Substitutions in a nanobody against a CENP-V/GFA domain protein

The target was a CENP-V/GFA domain-containing protein from Hyphomicrobiales, possibly a single domain of a longer chain.

Target sequence: MTMKKGKCLCGYIVFEVQANPIYMVNCFCRDCQIVSGSQFYGAYGVTLNSGIKNLSNEPSSYKVISDSGRENTRKFCPKCGSRVWAEIPDLNLASVSGFALEDRSHFKPTINYHIKQAPKWCLIDKKMTSYEEQEVLATDQSD

The binder was a 113-residue nanobody, numbered sequentially rather than by an antibody scheme.

Starting sequence: QVQLQESGGGLVQAGGSLRLSCAASGNSISNLIMGWYRQAPGKEREFVAAILLANLTNYADSVKGRFTISRDNAKNTVYLQMNSLKPEDTAVYYCASLNRPYWGQGTQVTVSS

Structure prediction before any mutation:
């Protein structure tokens, strides 16, 4: 198993992924578009309690609690704003930004979530498995 | 709206196996994150396993390699196969949907040494 380093844009936040990924997905939900500033958030999922280690300064946090009480705490750099990971304790998951990995060749998503919310101009790779349904690893939206 | 019913608990000797079932009614679970949690007396409820879309799975470190979560969408049921059981696995096991606060009533698992 290879340890993989990640960082924010400015280097203030440095971390290490210490587990193999449980998933690699692109989430196109509205919240993920906003937090990433992109068409999707590229999620590299590892176990929370043993799969990620902060090696540097403490990131800033933004927590959302769903109607079901499920916490999703987004971590970002207080200096440059880069999203680095999210913590989902009820699933024992850390959803690392795949693009924060220093060697980005390790981020190879095979699944797209919430493509119904993708901008119409967005090209979706037909070789990937795509779901139009509510993305369960992003914010649970109350409708 | 969704009702969850756990079953399959019981008394088993250390090293044995049990399969827990979580039958859902009211709505389909095919697009939900489903999980198993457990609570021993005097302790907080803890995460055991989860199954996500595309049947991606995650486990607590203490059960990885011994427990397997799965689901059968045709039967609207989630399973937890528990192998190589240890006395520390003794607890009430709960099934839950993580999109909504639906909890089952739990099923007791007791592992004797």
């Amino acid at each position: 198993m290879t340890m993989k380093k990640g960082k924010c844009l400015c280097g203030y936040i440095v971390f290490e992924v210490q587990a193999n990924p449980i998933y690699m997905v692109n989430c196109f939900c509205r919240d993920c578009q906003i937090v990433s500033g992109s068409q999707f958030y590229g999620a590299y999922g590892v176990t929370l309690n043993s799969g990620i280690k902060n090696l540097s300064n403490e990131p800033s946090s933004y927590k959302v609690i769903s109607d079901s009480g499920r916490e999703n705490t987004r971590k970002f750099c207080p200096k440059c704003g880069s999203r680095v990971w999210a913590e989902i304790p009820d699933l024992n998951l850390a959803s690392v930004s795949g693009f924060a990995l220093e060697d980005r060749s390790h981020f190879k998503p095979t699944i797209n979530y919430h493509i119904k919310q993708a901008p119409k101009w967005c090209l979706i790779d037909k070789k990937m498995t795509s779901y139009e349904e509510q993305e369960v690893l992003a914010t649970d939206q109350s409708d | 709206q969704v009702q969850l019913q756990e079953s399959g608990g019981g008394l088993v000797q250390a090293g044995g196996s049990l399969r827990l079932s979580c039958a859902a009614s009211g709505n389909s679970i095919s697009n939900l994150i489903m999980g198993w949690y457990r609570q021993a007396p005097g302790k907080e409820r803890e995460f055991v396993a989860a199954i996500l879309l595309a049947n991606l799975t995650n486990y607590a470190d203490s059960v990885k390699g011994r427990f397997t979560i799965s689901r059968d969408n045709a039967k609207n049921t989630v399973y937890l196969q528990m192998n190589s059981l240890k006395p520390e696995d003794t607890a009430v096991y709960y099934c839950a949907s993580l999109n909504r606060p639906y909890w089952g009533q739990g099923t007791q698992v007791t592992v004797s040494s």

The starting site combined target strands bearing Ile22, Tyr23, Tyr113 and Tyr131 with the region around Asp90 to Leu93 and a patch at Ser68 and Arg70. All structures and binding effects here came from a prediction model, and none was measured. Each candidate carried substitutions in the template, meaning the best binder up to that point, and was compared with it.

1. Asn31→Pro in CDR1 was paired with Ala54→Ile in CDR2. Asn31 had no steady contact, while Ala54 lay against target Tyr131. Computed binding went down sharply, and the starting design remained the template. The model could not place the candidate confidently. Proline may have strained CDR1, or isoleucine may have crowded its site.

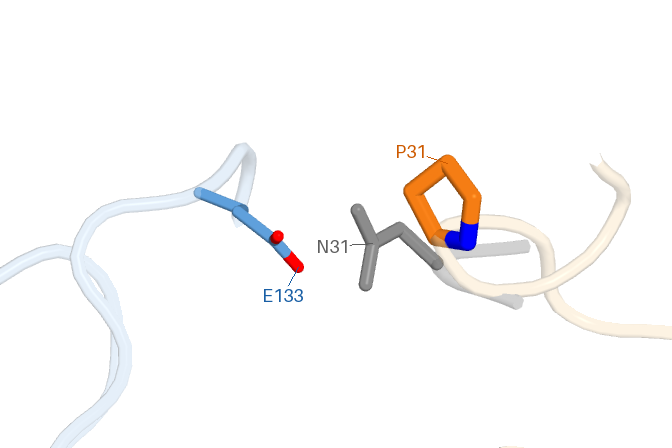
Asn31→Pro near target Glu133, laid onto the template's pose, with the old side chain gray, the new one orange and the target blue. Each close-up shows one of several predicted models, with close polar atoms joined by dashes; the description keeps to bonds found in a majority of the models.

2. Leu53→Pro and Leu56→Phe in CDR2 came with Asn99→Gly in CDR3. The leucines had touched target Tyr113 and Tyr23 respectively, and Asn99 had grazed Ser68. Predicted affinity was higher, and this became the template. Phe56 spread over target Ile22, Tyr23, Val25 and Ile111, a hydrophobic surface suited to a broad ring. Pro53 packed against Tyr113 and Gln134, and its backbone hydrogen-bonded to Tyr113. The backbones of binder Gly99 and Asn31 bonded to target Glu135. Any of these gains could have contributed.

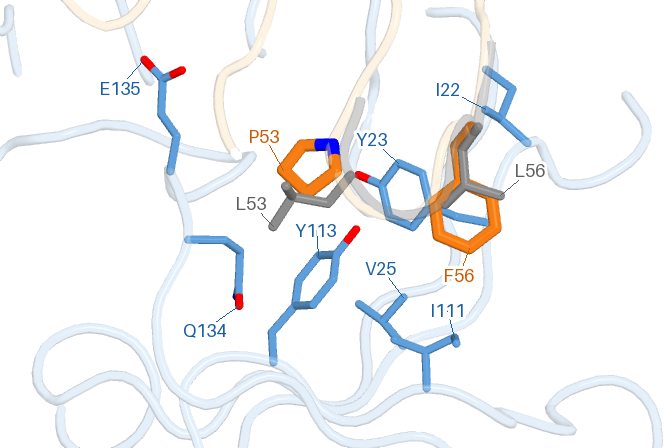
Leu56→Phe and Leu53→Pro with target Ile22, Tyr23, Val25, Ile111, Tyr113 and Gln134.

3. Asn31→Asp and Ile33→Ala both altered CDR1. Asn31 had touched target Gln134, Ile33 had packed against Leu91, Glu135 and Leu137, and both had bonded to Glu135 through their backbones. The pair was predicted to weaken binding greatly. The pose shifted, Asp31 only brushed the target, Ala33 kept just Leu91, and binder Gly99 lost its bond to Glu135. Repulsion from target Glu133 and Glu135 was a plausible cause, as was lost packing.

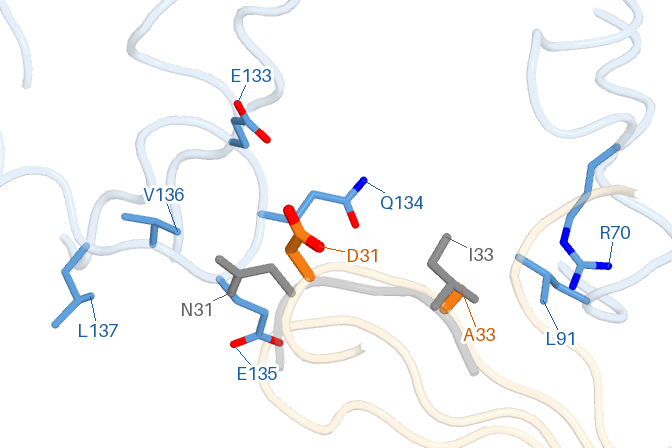
Ile33→Ala and Asn31→Asp with target Leu91, Glu133, Gln134, Glu135 and Leu137.

4. Pro53→Arg and Phe56→Met replaced the residues touching target Tyr113 and Gln134 and covering the Ile22, Tyr23, Val25 and Ile111 patch. Predicted affinity was far lower. Arg53 reached Tyr131 and Glu135 but left Tyr113, Met56 retained only Tyr23, and CDR1 lost its backbone bonds to Glu135. Two flexible side chains probably filled this surface less well than two rings.

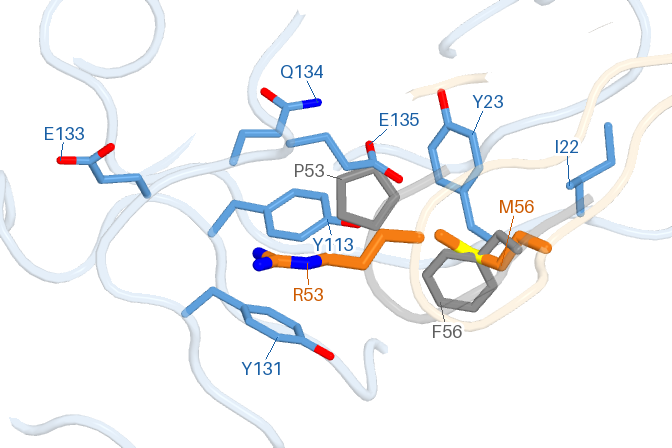
Phe56→Met and Pro53→Arg with target Ile22, Tyr23, Tyr113, Tyr131 and Glu135.

5. Pro53→Asn was combined with Asn58→His, also in CDR2. Pro53 had engaged target Tyr113 and Gln134. Asn58 had packed against Ile22 and Leu93 while hydrogen-bonding to the backbone of Leu91 and Asn92. Computed binding fell steeply, and no reliable pose emerged. An imidazole might not reproduce the bonding geometry of that amide, though losing the proline could also have mattered.

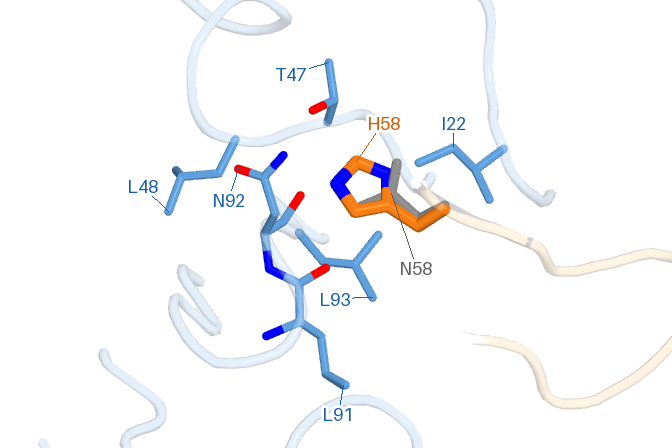
Asn58→His laid onto the template's pose, with target Ile22, Leu91, Asn92 and Leu93.

6. Asn31→Asp and Ile33→Ala returned, joined by Leu98→Arg in CDR3. Asn31 and Ile33 had held the target's Glu135 loop, while Leu98 had touched Leu91 and made a backbone bond to Arg70. The set was predicted to weaken binding severely. With the placement uncertain, all that could be said was that Arg98 did not rescue the CDR1 pair.

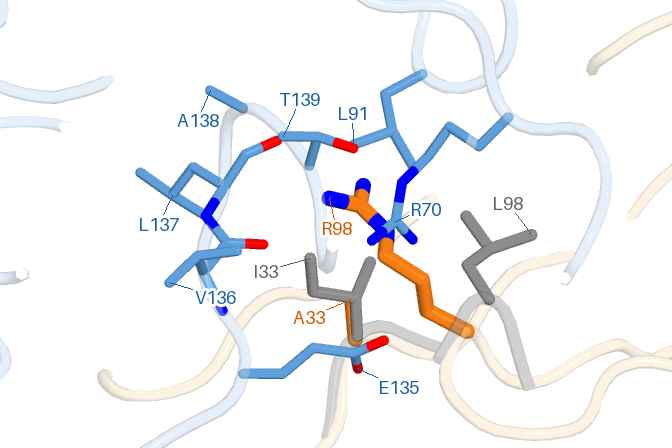
Leu98→Arg and Ile33→Ala laid onto the template's pose, with target Arg70, Leu91, Glu135 and Leu137.

7. Ile33→Tyr, Thr57→Val and Asn58→Phe came together. Ile33 had packed against target Leu91, Glu135 and Leu137, Thr57 had skimmed Ile22, and Asn58 had bonded to the Leu91 and Asn92 backbone. Predicted affinity dropped a long way. Phe58 touched Ile22, Tyr23, Leu91 and Leu93, but its ring could not make those bonds. Tyr33 met only Gln134, and Val57 still skimmed Ile22. The binder shifted, gaining contacts with target Tyr113 and Tyr131, while its framework Tyr37 lost a bond to Asp90. The new packing apparently did not repay the lost polar anchors.

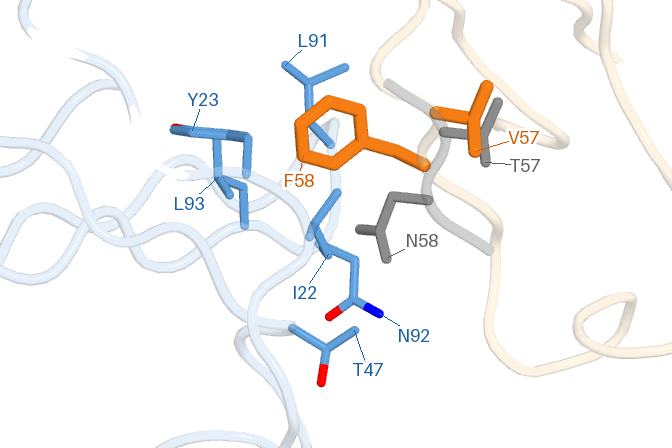
Asn58→Phe and Thr57→Val with target Ile22, Tyr23, Leu91, Asn92 and Leu93.

8. Leu98→Arg and Arg100→Lys both altered CDR3. Leu98 had contacted target Arg70 and Leu91, and Arg100 had barely reached Ser68. Computed binding went up, making this the new template. Arg98 lay against Ser68 and hydrogen-bonded to the Asp67 backbone, while Lys100 had no steady partner. Binder Ile33 and Ser97 gained backbone bonds to target Arg70, although Gly99 lost its bond to Glu135. A long donor reaching Asp67 seemed the likelier cause, but Arg98 was not tested alone.

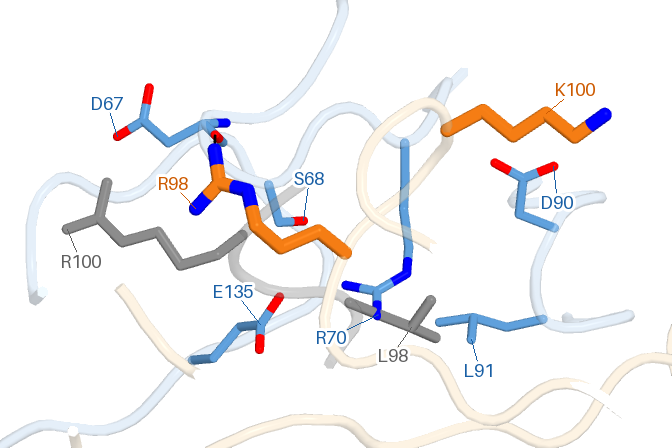
Leu98→Arg and Arg100→Lys with target Asp67, Ser68, Arg70 and Leu91.

9. Asn31→Arg was paired with Ile33→Ala. Asn31 had contacted target Gln134 and Glu135, and Ile33 had contacted Arg70, Leu91 and Glu135. The pair was predicted to strengthen binding and was carried into the template. Arg31 packed against Glu135 and Val136. Ala33 kept Leu91 and the backbone bond to Arg70, while binder Pro53 stopped packing against Tyr113. This sequence differed from candidate 6 only at positions 31 and 100, which suggested that Ala33 was acceptable and that the acidic loop preferred a positive neighbor to a negative one.

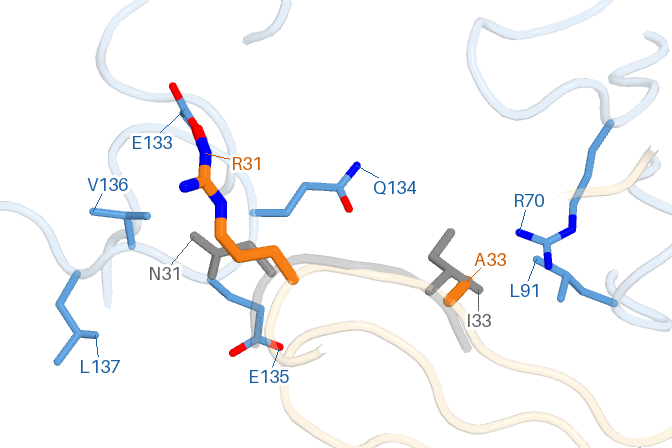
Asn31→Arg and Ile33→Ala with target Arg70, Leu91, Glu133, Glu135 and Val136.

10. Ala33→Tyr and Arg98→Glu replaced the residues engaging target Arg70 and Leu91, and Asp67 and Ser68, respectively. Predicted affinity was much lower. Tyr33 touched Arg70 and Leu91 without the backbone bond, and Glu98 only grazed Ser68 and Arg70. Packing was also lost between binder Tyr37 and target Asp90, and between binder Phe56 and target Val25. Glutamate could not donate arginine's hydrogen bond, and the tyrosine may have wedged the surfaces apart.

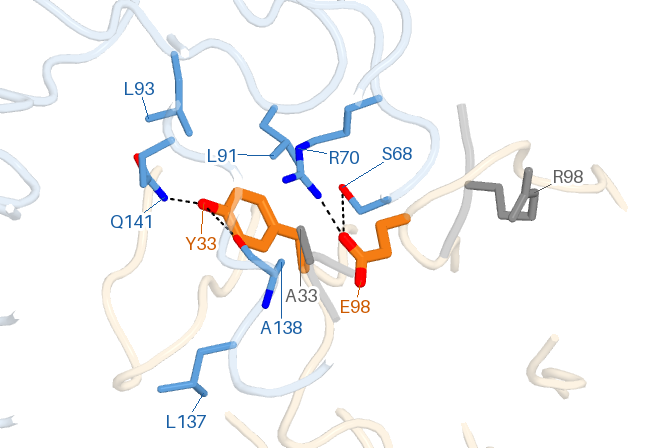
Ala33→Tyr and Arg98→Glu with target Ser68, Arg70 and Leu91.

11. Ser30→Lys and Ala33→Gly were made in CDR1. Ser30 had brushed target Glu135, and Ala33 had touched Leu91 and bonded to Arg70. Computed binding went down heavily, leaving no trustworthy pose. Glycine removed the last side-chain carbon facing Leu91 and may have loosened the loop, although the lysine could have shared the blame.

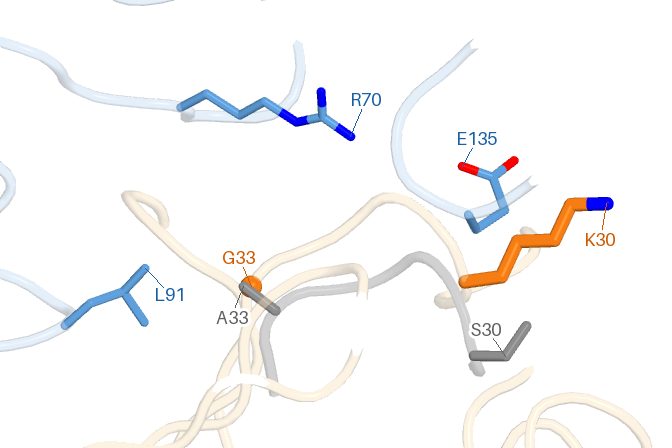
Ala33→Gly and Ser30→Lys with target Arg70, Leu91 and Glu135.

12. Arg31→Gln, Gly35→Glu and Ser97→Thr spanned CDR1 and CDR3. Arg31 had lain against target Glu135 and Val136, Gly35 had sat at the edge of Arg70, and Ser97 had grazed Ser68 and Arg70. A large loss of binding was predicted, and the model did not settle on a complex. Possible causes included the missing positive charge and a glutamate forced into a space sized for glycine.

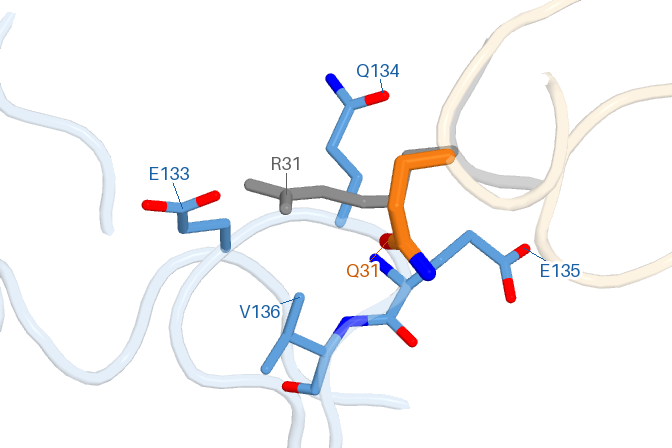
Arg31→Gln laid onto the template's pose, with target Glu133, Gln134, Glu135 and Val136.

13. Ala54→Leu accompanied Asn58→Phe. The Ala54 backbone had bonded to target Glu135, while Asn58 had packed against Ile22, Thr47 and Leu93 and bonded to Leu91 and Asn92. Predicted affinity fell drastically, with no dependable placement. Removing the amide was again a suspect, along with added bulk at position 54.

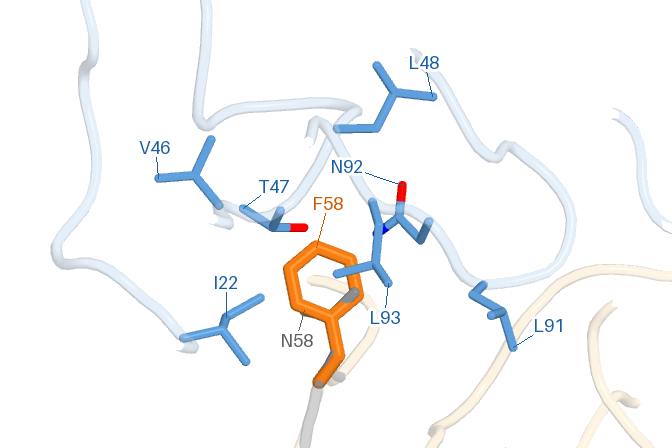
Asn58→Phe laid onto the template's pose, with target Ile22, Thr47, Leu91, Asn92 and Leu93.

14. Ser30→Asn, Asn55→Arg and Ala96→Pro changed one residue in each CDR. Ser30 and Ala96 had lightly touched target Glu135 and Arg70 respectively, and Asn55 had no steady partner. Computed binding went down. Asn30 and Arg55 made no lasting contact, and Pro96 still only grazed Arg70, so the contacts did not explain the decline.

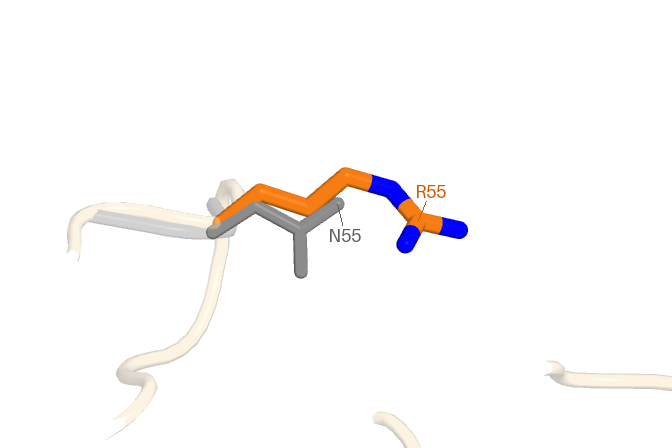
Asn55→Arg, with no target residue near enough to draw.

15. Ser30→His, Ala54→Asn and Ser97→Trp enlarged three small residues. Ser30 had brushed target Glu135, the Ala54 backbone had bonded to it, and Ser97 had skimmed Ser68 and Arg70. Together they were predicted to weaken binding greatly. The pose was too uncertain to interpret, though crowding, particularly by tryptophan, was plausible.

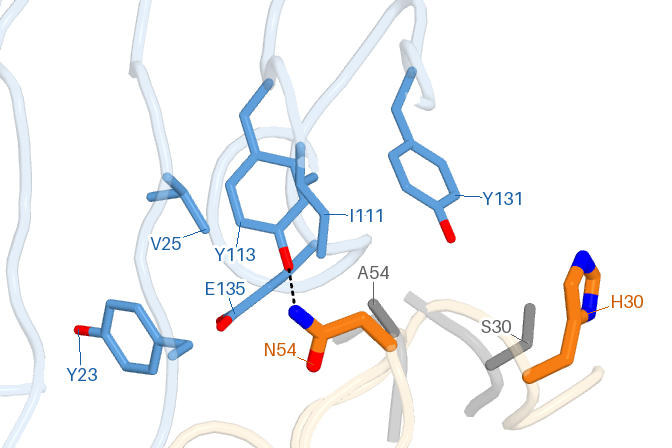
Ala54→Asn and Ser30→His with target Tyr23, Tyr113, Tyr131 and Glu135.

16. Gly35→Ala was paired with Asn58→Phe. Gly35 had barely met target Arg70, while Asn58 had bonded to the Leu91 and Asn92 backbone. Predicted affinity was far lower, and no convincing pose was found. The result fitted a need for the amide at 58, although even a methyl at 35 might have interfered.

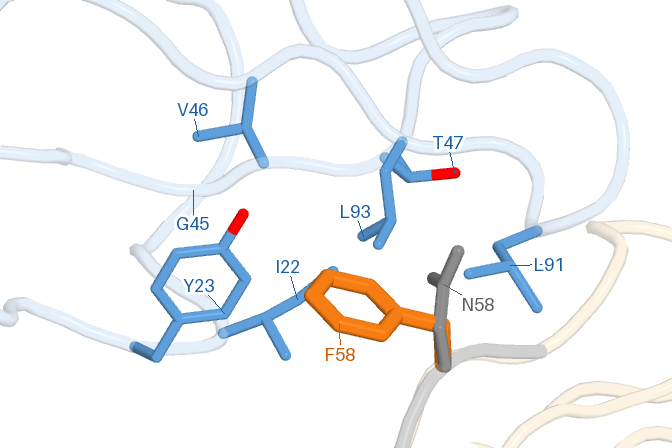
Asn58→Phe laid onto the template's pose, with target Ile22, Tyr23, Thr47, Leu91 and Leu93.

17. Leu52→Val and Pro53→Leu changed CDR2 neighbors. Leu52 had packed against target Tyr23 and Leu93, and Pro53 had touched Gln134 and Glu135 with a backbone bond to Tyr113. Computed binding declined. Val52 met Leu91, Leu93 and Leu137, while Leu53 met Tyr23, Tyr113, Glu135 and Leu137 but lacked the Tyr113 bond. Binder Asn58 gained a bond to target Thr47, and binder Arg98 lost its bond to Asp67. The lost bonds may have outweighed the wider packing.

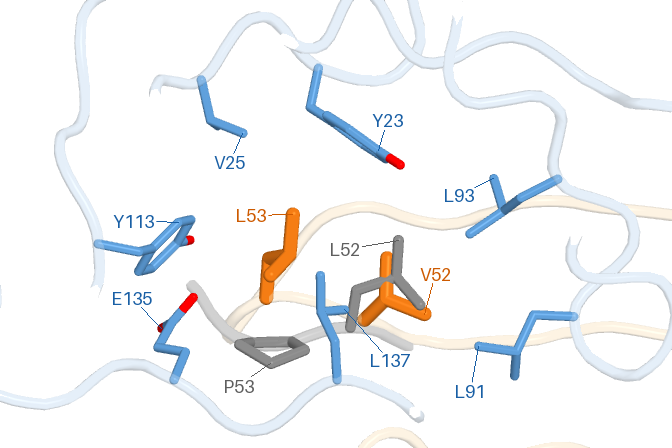
Pro53→Leu and Leu52→Val with target Tyr23, Leu91, Leu93, Tyr113, Glu135 and Leu137.

The best design overall was candidate 9, which accumulated Asn31→Arg, Ile33→Ala, Leu53→Pro, Leu56→Phe, Leu98→Arg, Asn99→Gly and Arg100→Lys. Its predicted affinity was far higher than that of the start, and its interface was modelled with confidence.

Final sequence: QVQLQESGGGLVQAGGSLRLSCAASGNSISRLAMGWYRQAPGKEREFVAAILPANFTNYADSVKGRFTISRDNAKNTVYLQMNSLKPEDTAVYYCASRGKPYWGQGTQVTVSS

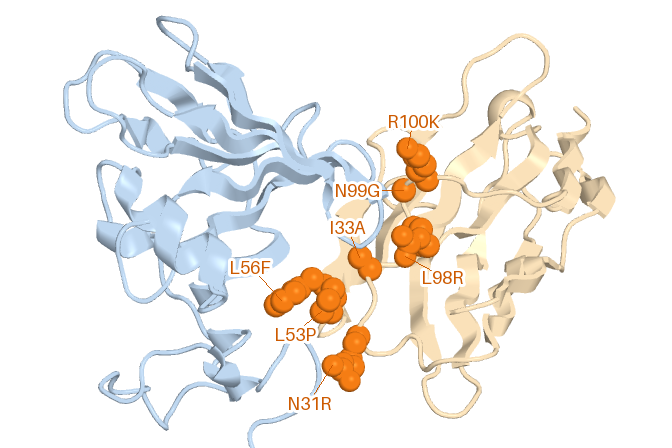
The final complex, with the target pale blue, the binder pale orange and the side chains that differ from the start as orange spheres.

The predictions favored a CDR2 with an aromatic ring at 56 over target Ile22, Tyr23, Val25 and Ile111, leucine at 52 against Tyr23 and Leu93, and proline at 53 with its backbone bonded to Tyr113. They also favored a small amide at 58 for the target's Leu91 and Asn92 backbone. In the framework, Tyr37 bonded to target Asp90, Phe47 packed against Leu91 and Asn92, and Asp61 bonded to Ser50, though none of the three was varied. Arginine was preferred at 31 beside target Glu135 and at 98 beside Asp67. Alanine at 33 sufficed for Leu91 and Arg70, and Gly99 paired its backbone with that of target Ser68.

The predictions argued against acidic residues at 31 or 98, tyrosine or glycine at 33, replacing Pro53 or Asn58, and enlarging the small residues at 30, 35, 54 and 97. Since every candidate combined substitutions, these preferences remained inferences from groups of changes.